The target is a bacterial cysteine-rich CPCC domain-containing protein, or possibly one domain of it, and the binder is a helical minibinder of 69 residues.

Target sequence: MPLHQCPCCDYFSLPTRGEYDICNVCFWEDNGIDVDEPDEYSGPNHMTLREGRQNFLQVGACHPNSVKHVMHVDDRLWLRYRGRTLKT

Starting binder: SKREAKLVRAIIRQYGLHELRDELEELEEAVEEGGEEAEKKAEYLLEKLVEALIKEVDGFDEFYEWFRQ

Folding the sequences together gives this model.
Amino acid sequence: MPLHQCPCCDYFSLPTRGEYDICNVCFWEDNGIDVDEPDEYSGPNHMTLREGRQNFLQVGACHPNSVKHVMHVDDRLWLRYRGRTLKT
Amino acid sequence: SKREAKLVRAIIRQYGLHELRDELEELEEAVEEGGEEAEKKAEYLLEKLVEALIKEVDGFDEFYEWFRQ
């Protein structure tokens, strides 16, 4: 079953897009916002995507509250990854 | 309820709580089905799964409260 790219961590971890699936790598709740809308506030995540992506880079999860629950770093090696940059 | 079912799935998967798999599948089916009776069943199953997760996963009660804000 094809995995879709998480907008927050860029790992291909989501079973689909826009269905509120929780990314198991960074725990971002996927309400459909993507990298082309980085400053749109995501109510479910309590932040913008830009903030979530920065949090992931800094602490390893989309939010400090999720750090304890995210996928262990070694398990990420089995997932496809393709880094993207946010548009302005 | 859909958001909450997705969270419950993610936590069950992360912590390998295989004993909750059947209840999770039943919850997911009820959420997918929709309608008044299915929503009541989903609410009951979600409540039971959340109670189990509070017992099994350290700090889940506080995390779930934050998640639902």

The site on the target spans strand residues Y20, D21, I22, F27 and E29, helix residues P44, N65, S66, K68 and H69, and loop residues E19, N24, H63, V70 and M71. The binder faces it with helix 1, helix 4 and a loop. Every structure here is a model, so read each effect on binding as a prediction rather than a measurement.

Each mutant is made from the working design, the best binder so far, and compared with it. All mutations are in the binder.

## Isoleucine 11

I11, in helix 1, rests against target F27 and H69. What does I11->A do? The mutant is a far poorer predicted binder. Alanine keeps no lasting contact with the target, probably because a methyl group cannot fill the space beside those two rings.

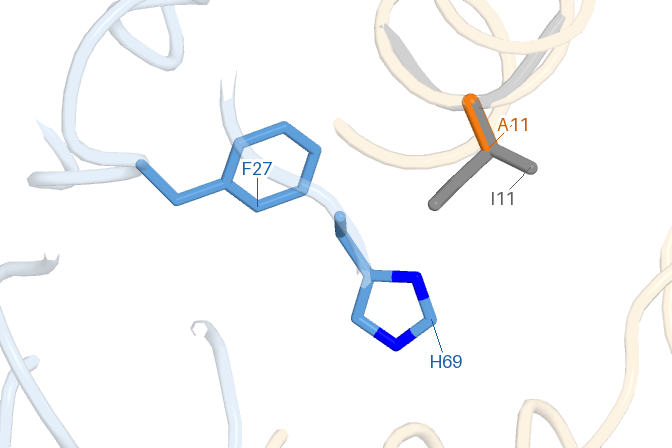
I11->A beside target F27 and H69, with the old side chain gray, the new one orange and target residues blue. The close-ups each come from a single predicted structure, whose polar contacts are dashed; the text goes by what most predictions agree on, which may be fewer bonds.

## Tyrosine 15

Y15, also in helix 1, lies against target H69 and hydrogen-bonds to it and to the K68 backbone. How does Y15->L compare? It underperforms in silico. Leucine loses all these contacts, which suggests that hydrophobicity cannot replace tyrosine's reach and hydroxyl group.

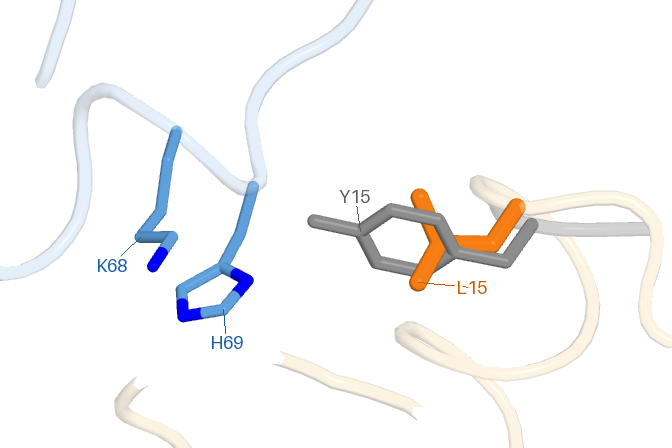
Y15->L with target K68 and H69.

## Valine 57

The loop residue V57 only grazes target H69. What follows from V57->L? The predicted effect is negative. Leucine makes no consistent contact, but losing so faint a touch hardly explains the result.

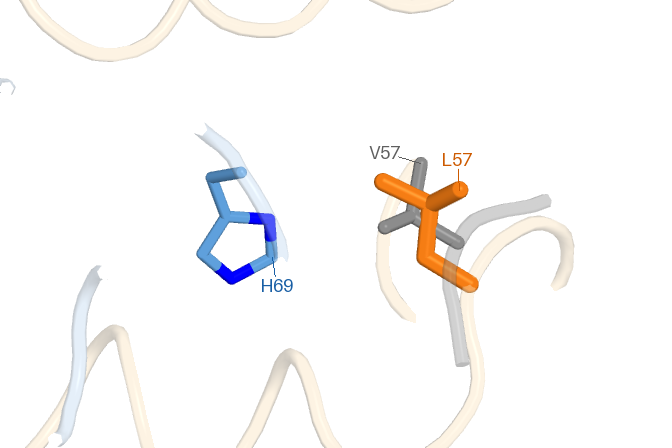
V57->L near target H69.

## Arginine 3

Early in helix 1, R3 forms a salt bridge with target E29 and lies against Y20, E29 and P44. What happens with R3->P? The mutant underperforms badly in silico, and the model cannot place it reliably on the target. Proline removes the positive charge and may also disturb the helix.

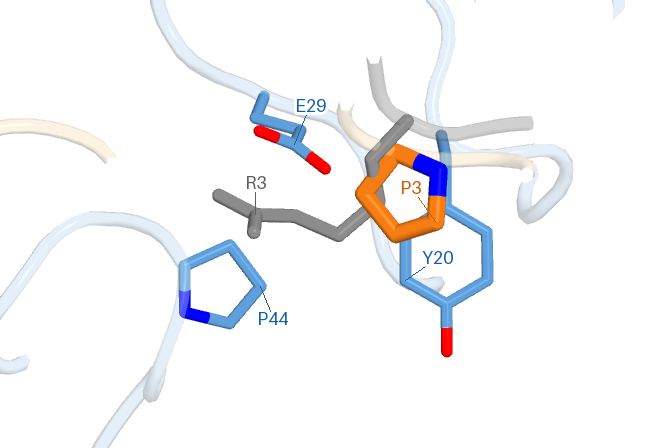
R3->P with target Y20, E29 and P44.

## Phenylalanine 63

F63, in helix 4, nestles among target F27, N65, S66 and H69. How does F63->S fare? It is predicted to bind more weakly. Serine gains a hydrogen bond to target H69, but that apparently cannot repay the lost packing of a whole ring.

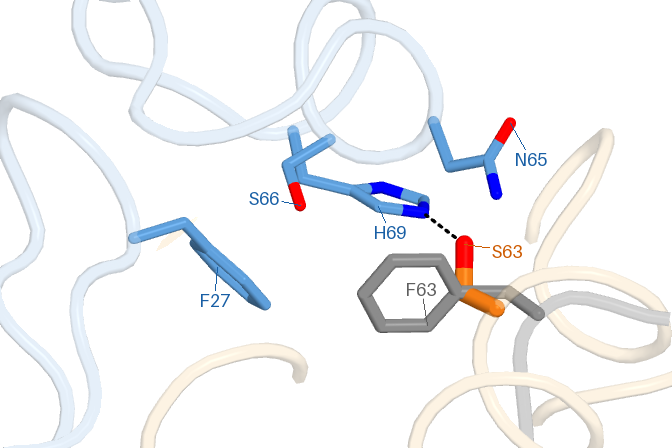
F63->S among target F27, N65, S66 and H69.

## Methionine at 15

What if Y15->M puts a flexible chain in place of the tyrosine that bonds to target H69 and the K68 backbone? The predicted effect is strongly negative. Methionine merely brushes target K68. Like leucine, it lacks the ring and hydroxyl that seem to matter here, though the contacts do not explain why it costs more.

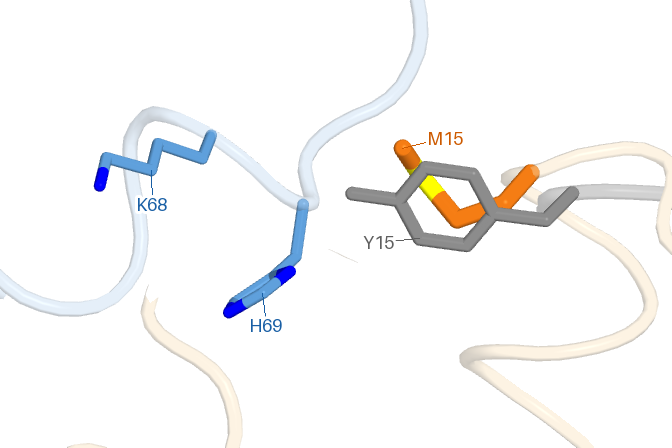
Y15->M with target K68 and H69.

## Tyrosine at 63

F63->Y adds a hydroxyl to the ring that touches target F27, N65, S66 and H69. What is the effect? The mutant outperforms in silico and becomes the working design. Tyrosine stays against target N65, S66 and H69, though not F27 in this model. A ring with a polar tip plausibly suits these polar neighbors; a hydrogen bond to target S66 appears only in later models.

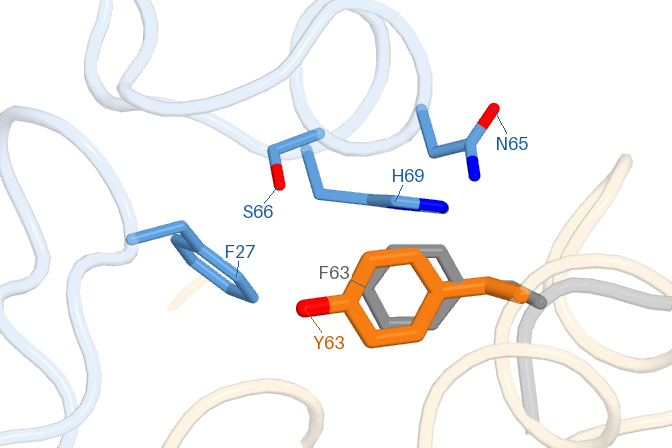
F63->Y among target F27, N65, S66 and H69.

## Tryptophan 66

In helix 4, W66 covers target H46, H63 and N65, and its backbone hydrogen-bonds to H46. Where does W66->S lead? It gives a much poorer predicted binder. Serine is left with only a light touch on target N65. Binder Y63 gains a hydrogen bond to target S66, but the broad indole surface is probably worth much more.

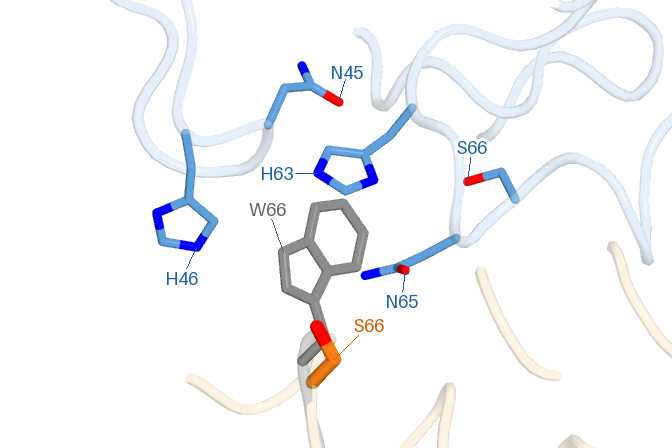
W66->S with target N45, H46, H63, N65 and S66.

## Glycine 59

G59 sits in the loop, just within reach of target K68 and H69. What does a side chain do here, in G59->L? The mutant is predicted to bind far more weakly, even though leucine now leans on target K68. The loop may need a backbone shape that glycine adopts easily, or it may lack room for bulk.

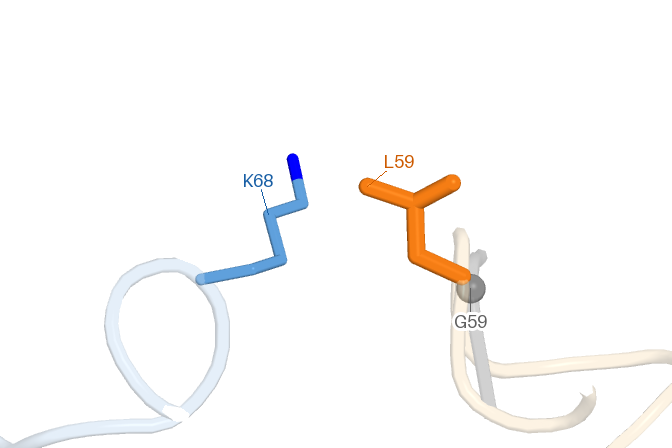
G59->L beside target K68.

## Arginine 13

R13, in helix 1, makes only glancing contact with target N24. What comes of reversing its charge with R13->E? The predicted effect is positive, and the mutation joins the working design. Glutamate has no persistent target contact in this model, so the contacts leave the gain unexplained. A change in overall charge or helix stability is one possibility.

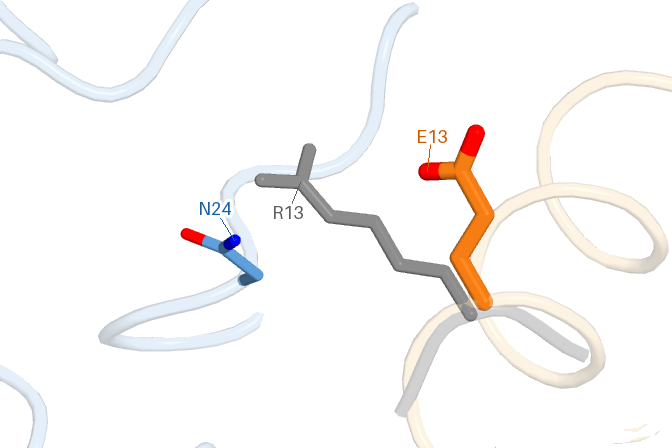
R13->E near target N24.

## Alanine 10

A10 faces target I22 from helix 1. How does the larger side chain of A10->M do? It underperforms by a wide margin in silico. Methionine reaches target I22, N24 and F27, but binder I11 and Q14 lose their packing against target H69, and Q14 its bond to the V70 backbone. The extra bulk seems to displace its neighbors, so touching more residues need not help.

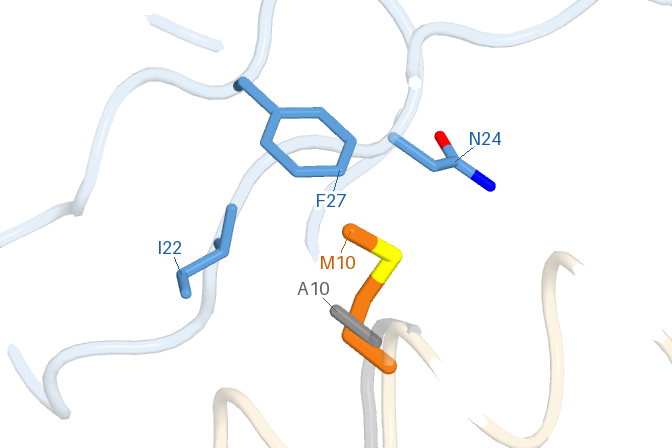
A10->M with target I22, N24 and F27.

## Histidine at 3

R3->H swaps the arginine that pairs with target E29, and touches Y20 and P44, for a polar ring. What is the result? The mutant is a far poorer predicted binder. Histidine hydrogen-bonds to target E29 and still touches P44, but the salt bridge and the Y20 contact are gone. A shorter, mostly neutral side chain appears to be a weak substitute.

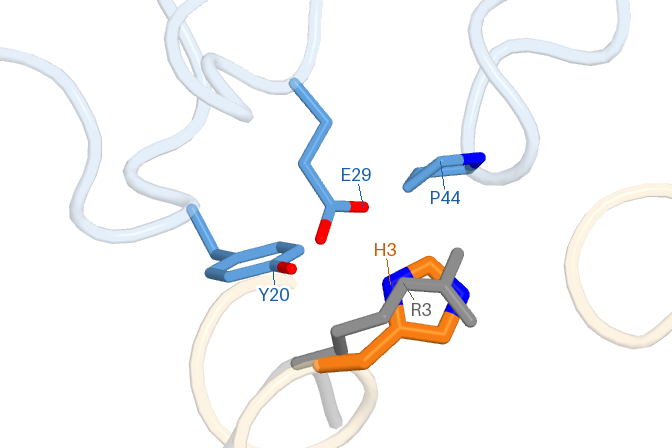
R3->H with target Y20, E29 and P44.

## Lysine 6

K6, in helix 1, runs along target Y20 and D21 and forms a salt bridge with D21. What does K6->W bring? The predicted effect is strongly negative, and no dependable binding geometry emerges. The rigid indole may be too large to fit against this strand.

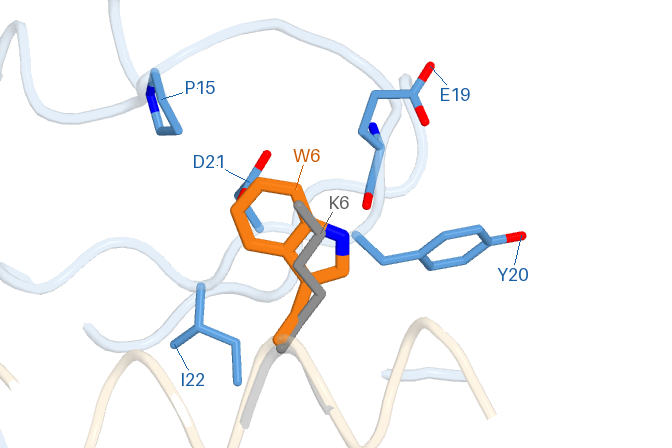
K6->W laid onto the earlier design's pose, with target P15, E19, Y20, D21 and I22.

## Lysine 2

Near the start of helix 1, K2 touches target E19 and forms a salt bridge with it. Does K2->Q make a difference? Predicted binding is essentially unchanged, and the working design keeps K2. Glutamine only skims target E19 and Y20, so this peripheral charge pair probably contributes little.

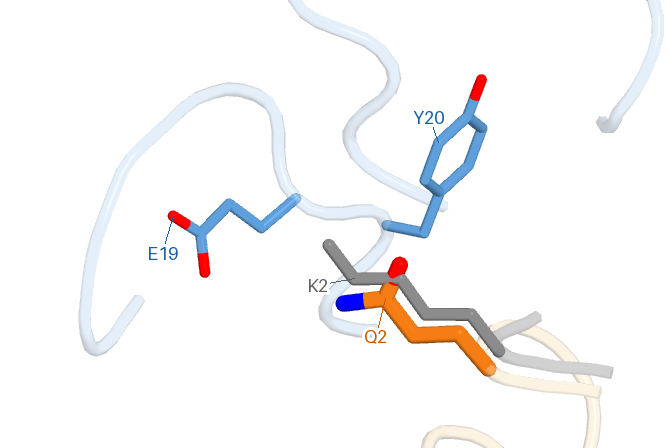
K2->Q near target E19 and Y20.

## Glutamine 14

Q14, in helix 1, rests on target H69 and hydrogen-bonds to the V70 backbone. What happens when Q14->N shortens it by one carbon? The mutant is predicted to bind more tightly and becomes the working design.

Asparagine hydrogen-bonds to the backbones of target N24 and H69 and to the N24 side chain, while nestling against N24 and M71. Binder E13 now bonds to target N24 as well, and binder A10 and Y63 reach target F27, although binder R3 leaves target Y20 and P44. The shorter amide seems well placed to link two parts of the site.

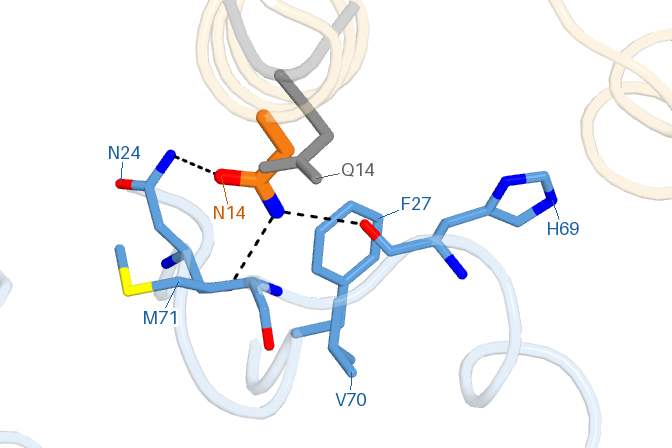
Q14->N with target N24, F27, H69, V70 and M71.

## Arginine at 11

I11->R sets a long, charged side chain where isoleucine meets target F27 and H69. How does it compare? It is a much poorer predicted binder. Arginine hydrogen-bonds to target H69 and the backbones of K68 and H69, but gives up F27, and binder Y15 loses its hold on target H69. Together with the alanine result, this suggests that the position needs a hydrophobic filling.

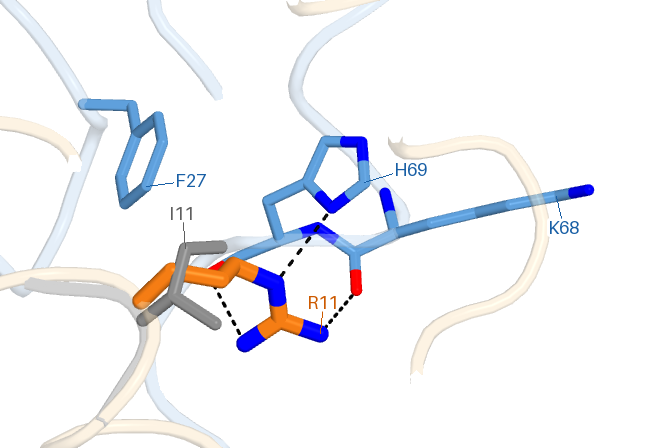
I11->R with target F27, K68 and H69.

## Valine at 6

K6->V replaces the lysine that lies along target Y20 and pairs with D21. Does predicted binding move? It stays about level, and K6 is retained. Valine sits against target D21 and I22, and binder L7 picks up target F27, perhaps offsetting the lost salt bridge. Tryptophan's difficulty here therefore looks more like a matter of size than of charge.

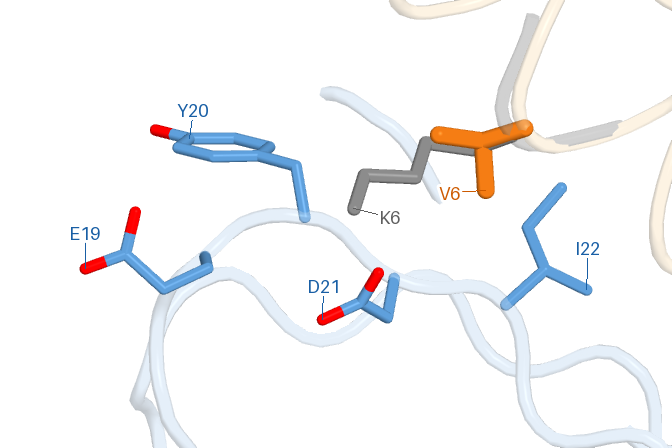
K6->V with target E19, Y20, D21 and I22.

## Methionine at 3

In the working design, R3 now touches only target E29, with its salt bridge intact. What should we expect of R3->M, which is long but uncharged? The mutant underperforms severely in silico, and its position on the target is uncertain. Proline, histidine and methionine all give up the salt bridge, which points to that charge pair as an anchor.

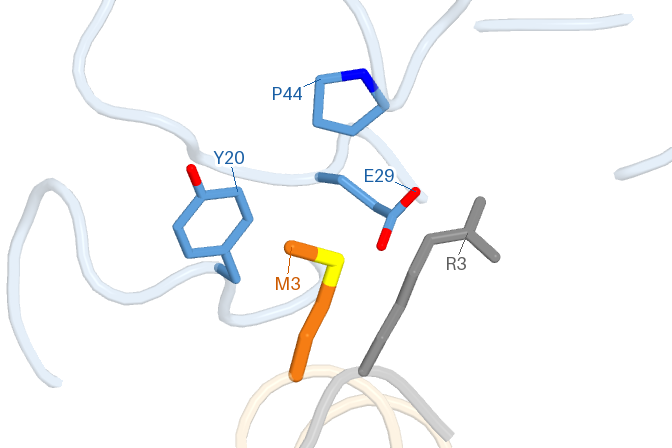
R3->M laid onto the earlier design's pose, with target Y20, E29 and P44.

## Aspartate 58

The loop residue D58 forms a salt bridge with target K68. What does the charge reversal D58->R do? The predicted effect is neutral, and D58 stays. Arginine makes only slight contact with target K68 and H69, so this salt bridge appears dispensable.

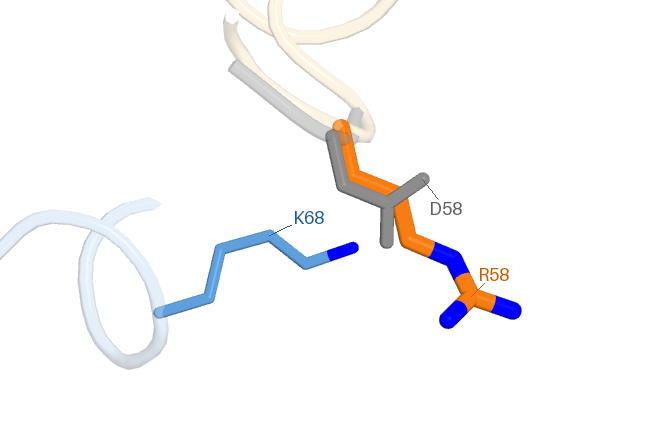
D58->R beside target K68.

## What the target wants

The best design overall carries R13->E, Q14->N and F63->Y. It is a far better predicted binder than the start, and its interface is modelled with confidence.

Final binder: SKREAKLVRAIIENYGLHELRDELEELEEAVEEGGEEAEKKAEYLLEKLVEALIKEVDGFDEYYEWFRQ

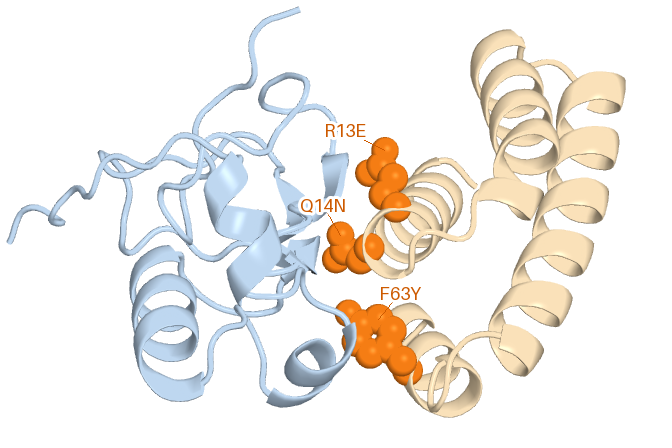
The whole final complex, with the target pale blue, the binder pale orange and the side chains that differ from the start as orange spheres.

The predictions favor a binder that surrounds target F27 and H69 with a hydrophobic isoleucine at 11, a hydrogen-bonding tyrosine at 15 and an aromatic ring at 63, where tyrosine is preferred to phenylalanine. They also favor arginine at 3 opposite target E29, a broad tryptophan at 66 over target H63 and N65, and a short asparagine at 14 linking target N24 to the H69 backbone. Glutamate is preferred to arginine at 13, for less clear reasons.

The salt bridges from binder positions 2, 6 and 58 each appear replaceable, although no replacement tried improves predicted binding. The models argue against added bulk at binder A10, V57 and G59, a large ring at 6, and small side chains at 11, 63 and 66. They also discourage trading the packing at 11 or 63 for new hydrogen bonds.